# Binder edits at the interface with a phytase-like domain-containing protein

The target is a phytase-like domain-containing protein from Alphaproteobacteria.

Target sequence: MKRAALILGLVASPALATGEARLIGEVAFDLPRAYAFGGLSAIEMRQGGAEALLLSDRGRLFTLRLDGAGDGLPEAALIGDTTLTTPGGTLPDGRAAMDSEGMARLADGRLALSFEGDMRFAIHAADGRELARIAPPPEAGLLPPNGGYEALAADAEGRLYTVAERAPGSAPHALWRHDEGGWHVFARLPRQSGFRPVALDFDDRGRLTLLERRFAPLGGFAARITRYGVTADGLGPQEVLLETRPGIHGNLEGLSLWRDGQGRLIASMVADNDLIRFRPNSLVSYRLPD

Starting minibinder sequence: MRDDFDDRLRRLFKNKDYRKRRLRLAIVIILQFVLRLLLYFRKNPDDDPEDREEIAKKFFEQMKNDIDEMEYDMEEEAEEAAKQ

Predicted complex (target, then binder):
Amino acid sequence: MKRAALILGLVASPALATGEARLIGEVAFDLPRAYAFGGLSAIEMRQGGAEALLLSDRGRLFTLRLDGAGDGLPEAALIGDTTLTTPGGTLPDGRAAMDSEGMARLADGRLALSFEGDMRFAIHAADGRELARIAPPPEAGLLPPNGGYEALAADAEGRLYTVAERAPGSAPHALWRHDEGGWHVFARLPRQSGFRPVALDFDDRGRLTLLERRFAPLGGFAARITRYGVTADGLGPQEVLLETRPGIHGNLEGLSLWRDGQGRLIASMVADNDLIRFRPNSLVSYRLPD
Amino acid sequence: MRDDFDDRLRRLFKNKDYRKRRLRLAIVIILQFVLRLLLYFRKNPDDDPEDREEIAKKFFEQMKNDIDEMEYDMEEEAEEAAKQ
């Protein structure tokens, strides 16, 4: 590697990511075999970063313990799981419609969830029991195929925010907010060619952070993290915090903002297992500018 | 008040170069999955037939998802081009 700087100048790789966010680390973890191959869709960091709650796409919640070793990457260990349930144990059509997608944690510990098949939202108790159902935004029947509401966040007042992964036609993405009056368009998000919304979360300063991903057939997935101030009239200007080249991380799903023991703002995301690209299930964390 | 933009978009989707590019990318995706499935089987020669079938189904499902992602991205690109 002597004089690698000059050689790197000749064969130097392009920058792997842009923006002010900085990678803290990536830690692999295992799930039971039935859940080992894909299907993670959301994450909620809690206990100051000591635990991660993960949502599967089949109605299970997994709790990871994260041990922050002082001189290395943290360890992640599965310490529990919870199964989502509905009153009566089934949906009105008799199908197992526990194809859970997005998750937001409410201030009182309840979970807001979105689902793929009927595009419903629901409020669940921490023990997984369904408490209430919420009809999807009015646009739902107009979404392109395989579009859904994976991105889901709750503000401090318990209002839900969502944006569909795909948008009808060429329209900007509608960011929907749910309150006592139902779903209303709160803002419109710009479309970045190839990137699609997959996660939302609020930080402790009330800013809304969006995770988008882009697929490149040869390169895998690129990630983009943007942030907006939130006002009564909508969103402030977009701040681009991170954009990676394809293949830096796996297929990132979910986004959770939290503060570490030093008060630094952290974004944590899950990458699904990808046997095709030889990637384990992993938790990926970035330090964001404050 | 007619959708001239929509007509341009339809013409772009019928474009021969668009269809050829879509086909090329789909073939690339399929070849990647086939090669990686074969590599997986070579690395796991002792898997029983039921495990191999399950893994193949998961590879196939992921391949379909990647093709769907590529096709949606190409449609979005075409819509962006039609705006200009």

All structures and outcomes described here are computed predictions, and none has been confirmed by experiment.

## Contacts around target L275 and I276

F59A+D73E seems, in the prediction, to diminish affinity relative to the starting design, which remains the incumbent. Binder F59, on helix 3, rests against target L275 and I276, whereas alanine only grazes L275. Binder position 73 makes marginal contacts with either acid. Elsewhere, binder D51 loses its salt bridge to target R33. The loss of hydrophobic packing is a plausible cause, although the two edits are not tested separately.

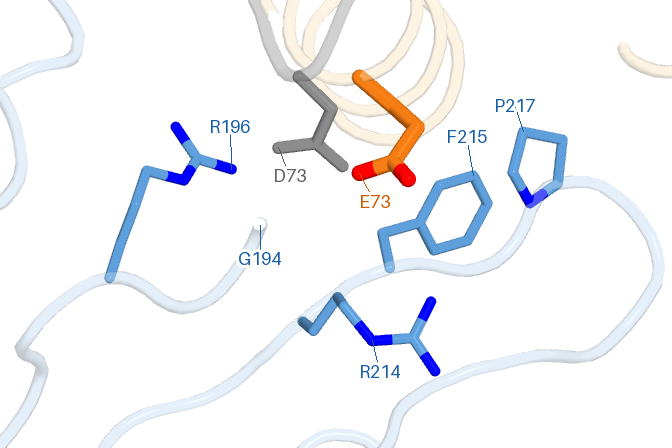
D73E is shown with the old side chain in gray, the new one in orange, and target G194, R196, R214, F215 and P217 in blue. Each close-up shows one of several predicted models, with close polar atoms joined by dashes; a bond that most other predictions lack is treated as absent in the text.

The modelled complex bearing F33T is likely far tighter than that of the incumbent, and the edit is carried forward. Both side chains at this helix 2 position lie against target I276. With threonine, binder I55 gains contact with target L275 as binder Y40 loses it, and binder Q62 meets target D274 and hydrogen-bonds to the backbone of L275. The smaller residue may let helix 3 settle more closely onto this target loop.

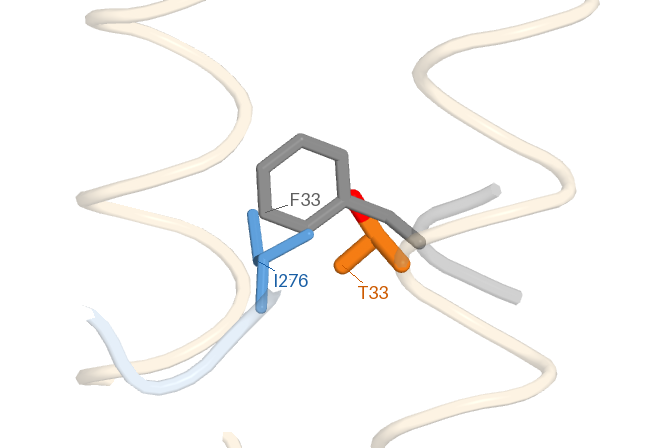
F33T is shown beside target I276.

## Helix 3 and the target's arginine cluster

Set against the incumbent, the F59Y+E69P design is predicted to bind far more weakly. In the incumbent, binder F59 touches target L275 and I276, while binder E69 forms salt bridges with target R196 and R213 and lies against F215. The variant cannot be placed reliably on the target, so its contacts are unknown. Proline removes the charge and probably distorts helix 3, but the added hydroxyl at position 59 may also contribute.

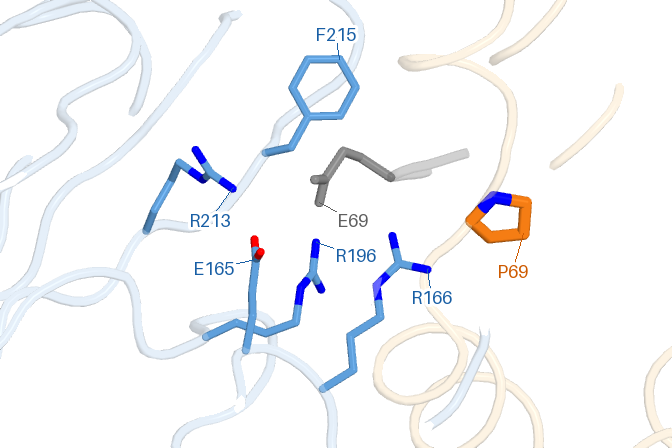
E69P is overlaid on the earlier design's pose, with target E165, R166, R196, R213 and F215.

I55T+E69D is expected to leave the binder holding the target less tightly. Binder I55 contacts target F37 and L275, and threonine keeps only F37. Aspartate at binder position 69 pairs with target R166 and R196 but no longer with R213, and binder Q62 loses a hydrogen bond to the backbone of target I276. Either the smaller hydrophobic surface or the shorter acid could account for the decline.

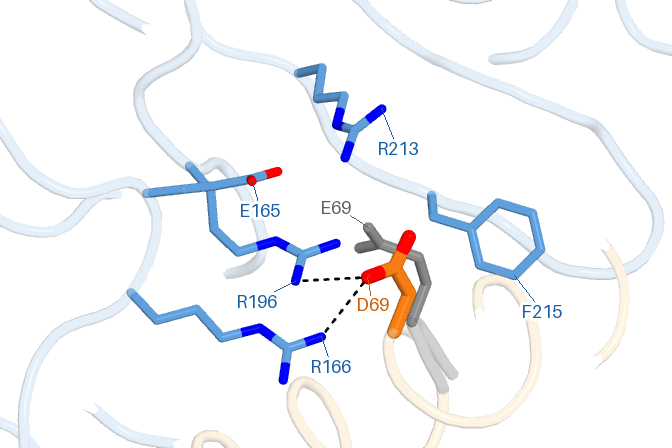
E69D is shown among target E165, R166, R196, R213 and F215.

## The target surface from R277 to F37

R36A+D66Q is classed as affinity-enhancing in the prediction and joins F33T in the new incumbent. Alanine at binder position 36 keeps the contacts that arginine makes with target I276 and F278. Glutamine at binder position 66 stays against target F215 and exchanges a salt bridge with R277 for hydrogen bonds to both D274 and R277. Binder Q32 also gains hydrogen bonds to target R277 and the P217 backbone. An amide can both donate and accept hydrogen bonds, which may suit this mixed-charge site, while removing binder R36 may relieve crowding. Neither edit can be credited alone.

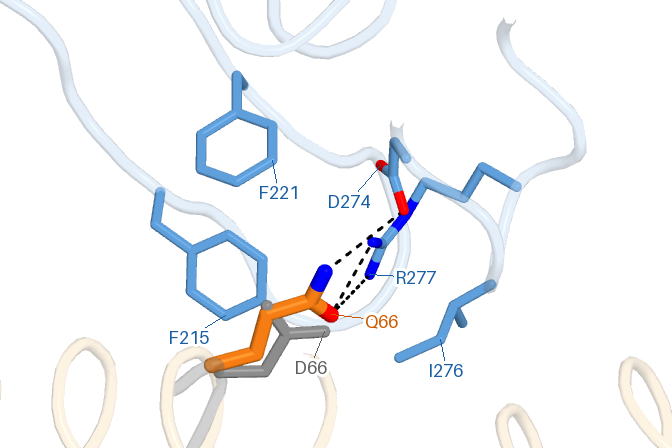
D66Q is shown with target F215, F221, D274, I276 and R277.

I55Y+M70L leaves the binder's predicted hold on the target looser than the incumbent's. Tyrosine at binder position 55 retains target F37 and reaches the target's A36, but gives up L275. Leucine at binder position 70 only skims target F215 and P217, against which methionine sits closely. Binder Q66 also loses its hydrogen bond to target D274, so poorer engagement of the D274–L275 stretch may be part of the cost.

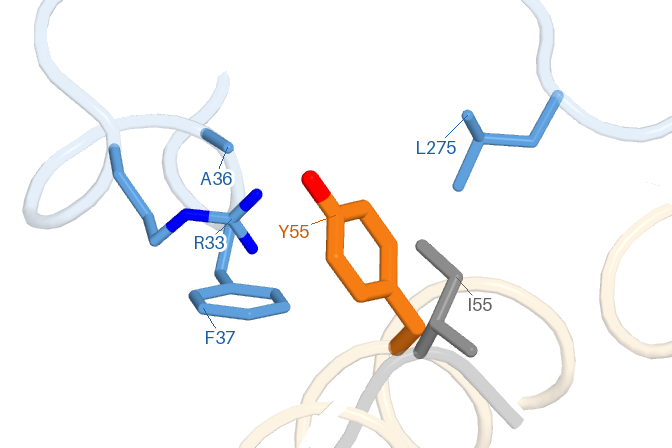
I55Y is shown with target R33, A36, F37 and L275.

Y40K+M63E seems to diminish predicted affinity sharply. Binder Y40 and M63 make only glancing contact with target F37 and I276, respectively, and the variant has no dependable bound arrangement. Such light contacts do not explain so large an effect. The new charges may be poorly accommodated near hydrophobic target residues, or may disturb the packing of the binder's own helices.

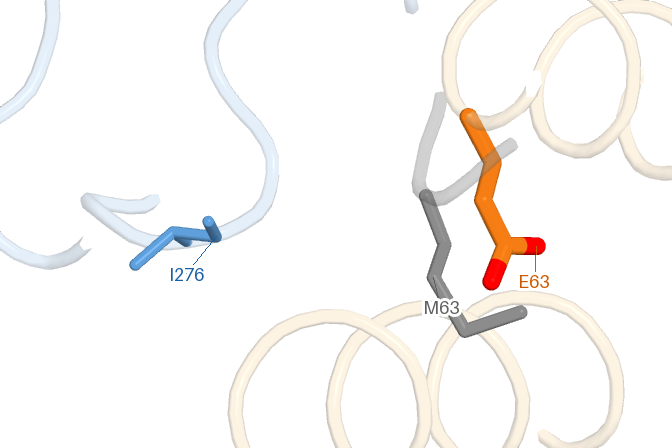
M63E is shown beside target I276.

## Contacts around target P144, R166 and S170

The computed complex bearing A36Q+Y72M is likely far looser than that of the incumbent. Glutamine at binder position 36 keeps target I276 but loses F278. Binder Y72 lies against target P144, R166 and R196, whereas methionine exchanges R196 for N146. Binder D68 also loses its polar links to target N146 and R166. A flat ring may fit against the arginines better than a flexible chain, although the added bulk at position 36 could matter too.

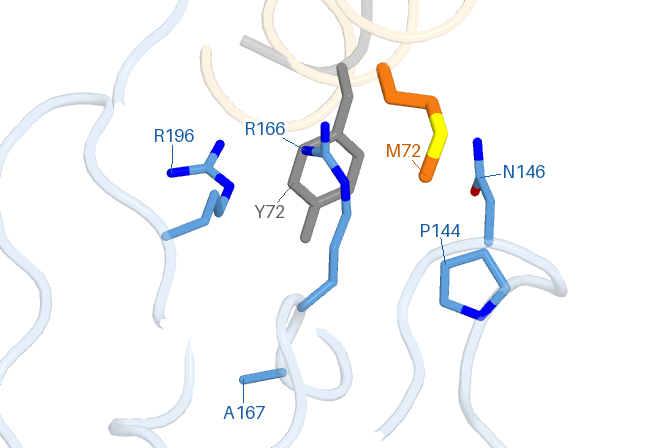
Y72M is shown with target P144, N146, R166, A167 and R196.

When the Y72F design is compared with the incumbent, its predicted binding is inferior. The ring still meets target R166 and R196 but no longer P144. Binder V28, I29 and I55 each lose a hydrophobic contact, and new salt bridges to target R33, R58 and R191 do not compensate. This single edit isolates the tyrosine hydroxyl, which may help position the ring. In the starting design Y72 hydrogen-bonds to the backbone of target A167, though that bond is not evident in the incumbent.

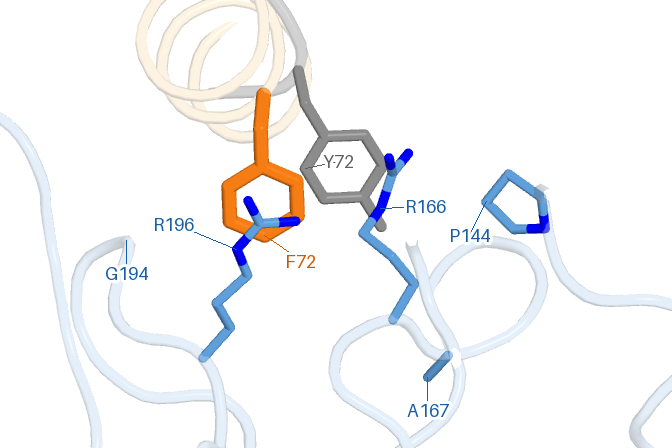
Y72F is shown with target P144, R166, A167, G194 and R196.

E79I probably leaves the modelled binder holding the target about as tightly, and it is not retained. Binder E79 only brushes target G169 and S170, while isoleucine settles against S170. Binder D73 gains a salt bridge to target R214 as binder D68 loses one to target R166. Position 79 appears too peripheral for the added contact to matter.

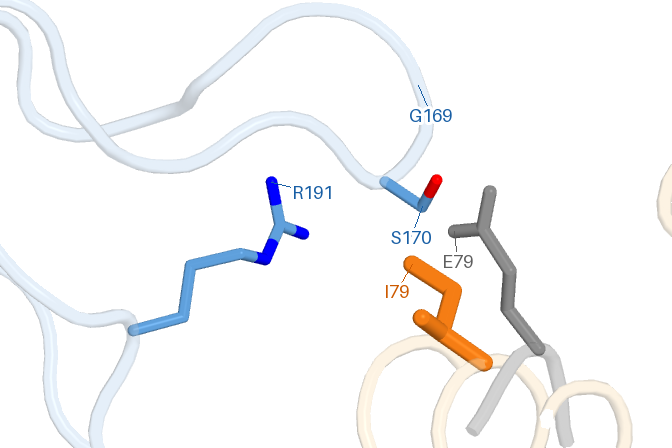
E79I is shown with target G169, S170 and R191.

The prediction marks E69D+E79P as affinity-reducing. In this incumbent, binder E69 pairs with target R166, R196 and R213, and aspartate again fails to reach R213. Proline at binder position 79 makes no lasting contact with the target and may fray the end of the helix. Both designs containing E69D decline, which suggests that the length of glutamate matters, although each carries a second edit.

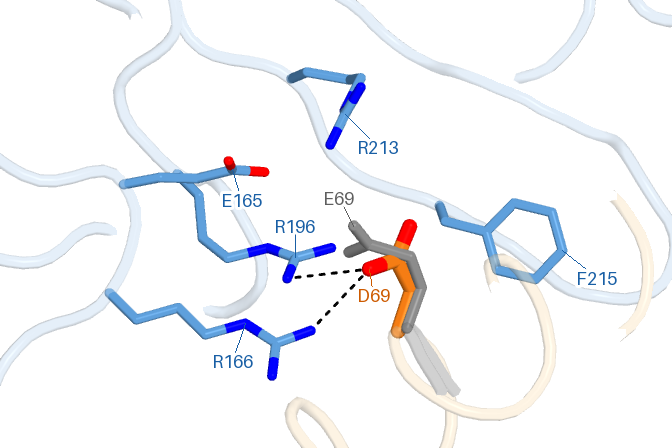
E69D is shown with target R166, R196 and R213, alongside E165 and F215.

## Helix 3 near target R58 and N146

K58A leaves the binder's computed hold on the target much as it was, and the incumbent stands. Binder K58 touches target F37 but sits near the like charge of target R58. Alanine keeps the F37 contact without that charge, while binder Y72 loses target P144 and binder D73 loses its salt bridge to target R196. These changes may offset one another, or each may be minor.

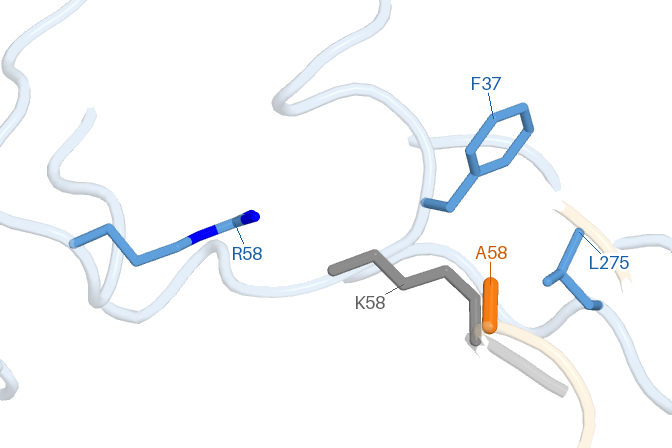
K58A is shown with target F37, R58 and L275.

D68A+E79I seems to leave predicted affinity intact and is not carried forward. Alanine removes binder D68's hydrogen bond to target N146 and its salt bridge to R166, while binder I79 again rests on target S170. Binder E75 gains a salt bridge to target R166 and may stand in for the lost acid. The polar contacts of D68 therefore look dispensable in this setting.

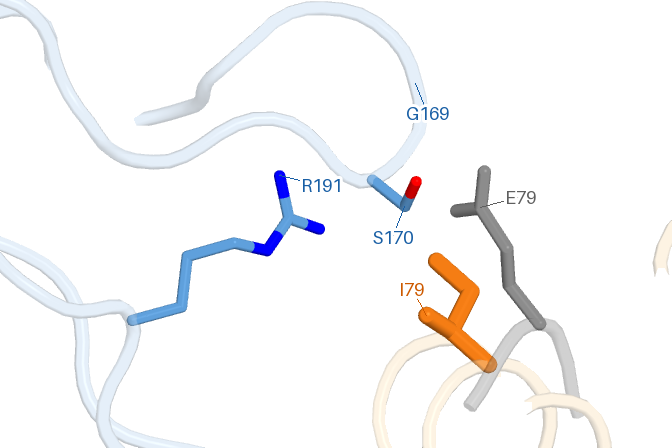
E79I is shown near target G169, S170 and R191.

## Contacts around target F215 and P217

The modelled complex bearing M70V is likely no different in strength from that of the incumbent, which is kept. Valine, like methionine, lies against target F215 and P217. Binder I29 loses contact with target F215, and binder E79 gains one with target G169. A smaller hydrophobic residue appears sufficient at position 70 provided that it maintains the packing.

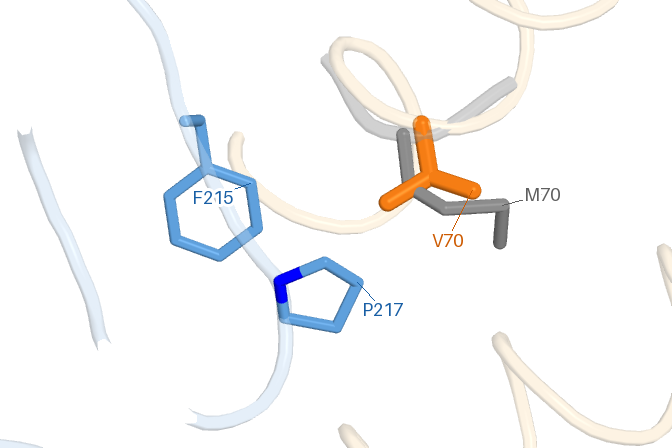
M70V is shown with target F215 and P217.

Weighed against the incumbent, the I29L+E69A design shows inferior predicted binding. Leucine at binder position 29 preserves the contacts with target F215 and P217. Alanine at binder position 69 still touches target F215 but forfeits the salt bridges to R166, R196 and R213, and binder D68 loses its polar contacts as well. The missing charge is the likelier cause, even though its removal also ends a close approach to the like-charged target E165. The pairing leaves this unproven.

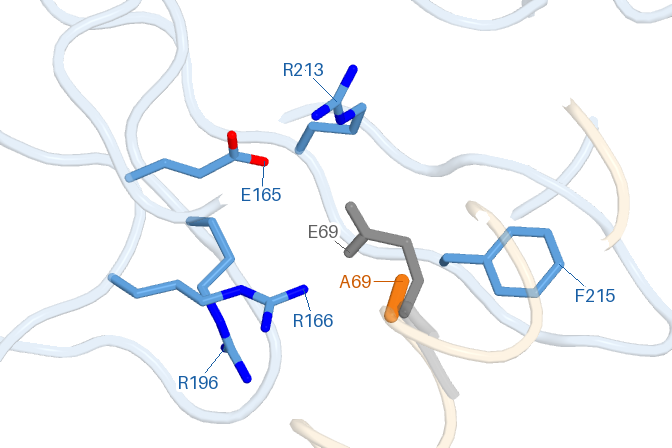
E69A is shown with target E165, R166, R196, R213 and F215.

L39H+Q66I is expected to leave the binder gripping the target far less tightly. Histidine at binder position 39 keeps leucine's contact with target F278. Isoleucine at binder position 66 stays on target F215 but cannot form glutamine's hydrogen bonds to D274 and R277. Binder I29 also loses target F215 and P217, and binder Q32 loses its bond to the P217 backbone. Disruption of this polar network plausibly contributes, as may the greater polarity of histidine.

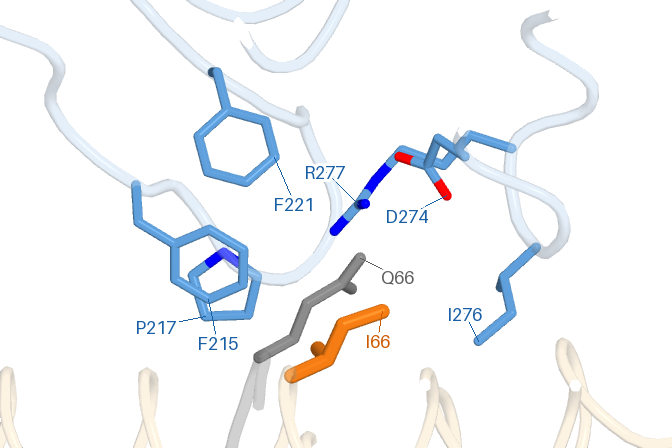
Q66I is shown with target F215, P217, F221, D274, I276 and R277.

T33M+Q66Y is predicted to be strongly affinity-reducing. Methionine at binder position 33 still contacts target I276. Tyrosine at binder position 66 keeps target F215 and the hydrogen bonds to D274 and R277, and adds packing against F221, D274, I276 and R277, so the local contacts do not explain the result. Elsewhere, binder I29 loses target F215 and binder D68 loses its salt bridge to target R166. One or both larger side chains may prevent the helices from seating well, which would agree with the benefit of F33T.

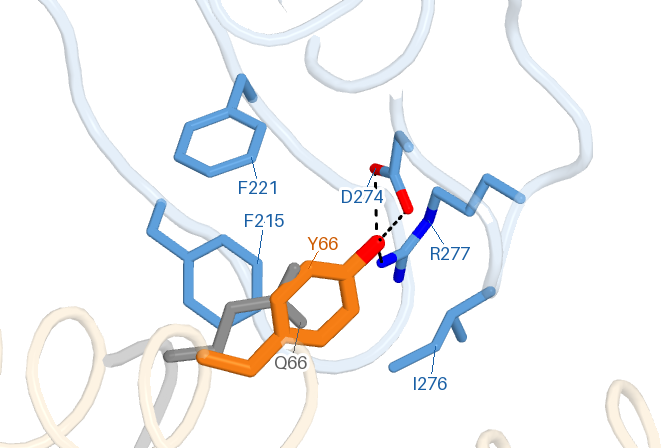
Q66Y is shown with target F215, F221, D274, I276 and R277.

## The whole interface

The best design overall is F33T+R36A+D66Q, which is predicted to bind far better than the starting design and has a confidently modelled interface.

Final sequence: MRDDFDDRLRRLFKNKDYRKRRLRLAIVIILQTVLALLLYFRKNPDDDPEDREEIAKKFFEQMKNQIDEMEYDMEEEAEEAAKQ

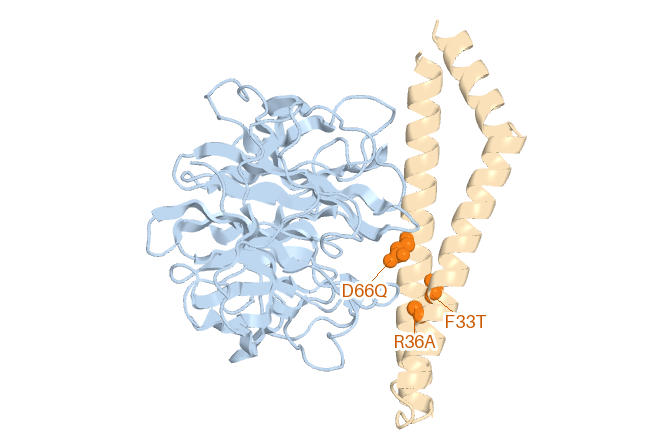
The final complex is shown with the target in pale blue, the binder in pale orange, and the side chains that differ from the start as orange spheres.

The predictions favor compact side chains where binder helix 2 meets target I276 and F278. Threonine at position 33 has the clearest support, while alanine at 36 is favored jointly with glutamine at 66 on helix 3. Binder Q32, Q62 and Q66 supply hydrogen bonds to the target loop from N273 to R277. Hydrophobic contacts flank them, with binder I55 on target F37 and L275, binder F59 on target L275, and binder I29 and M70 on target F215 and P217. At the target's arginine cluster, the predictions favor tyrosine at binder position 72 and, on the evidence of paired edits, a glutamate at 69 that reaches R213 as well as R166 and R196.

The binder tolerates K58A, M70V and E79I, and also D68A alongside E79I, without predicted gain. The predictions disfavor removing the hydroxyl of Y72. With less certainty about each individual edit, they also disfavor bulk at positions 33, 36 and 66, a nonpolar residue at 66, a shortened or neutral residue at 69, proline in helix 3, new charges at 40 and 63, and replacements at 55 or 59 that give up packing against target L275.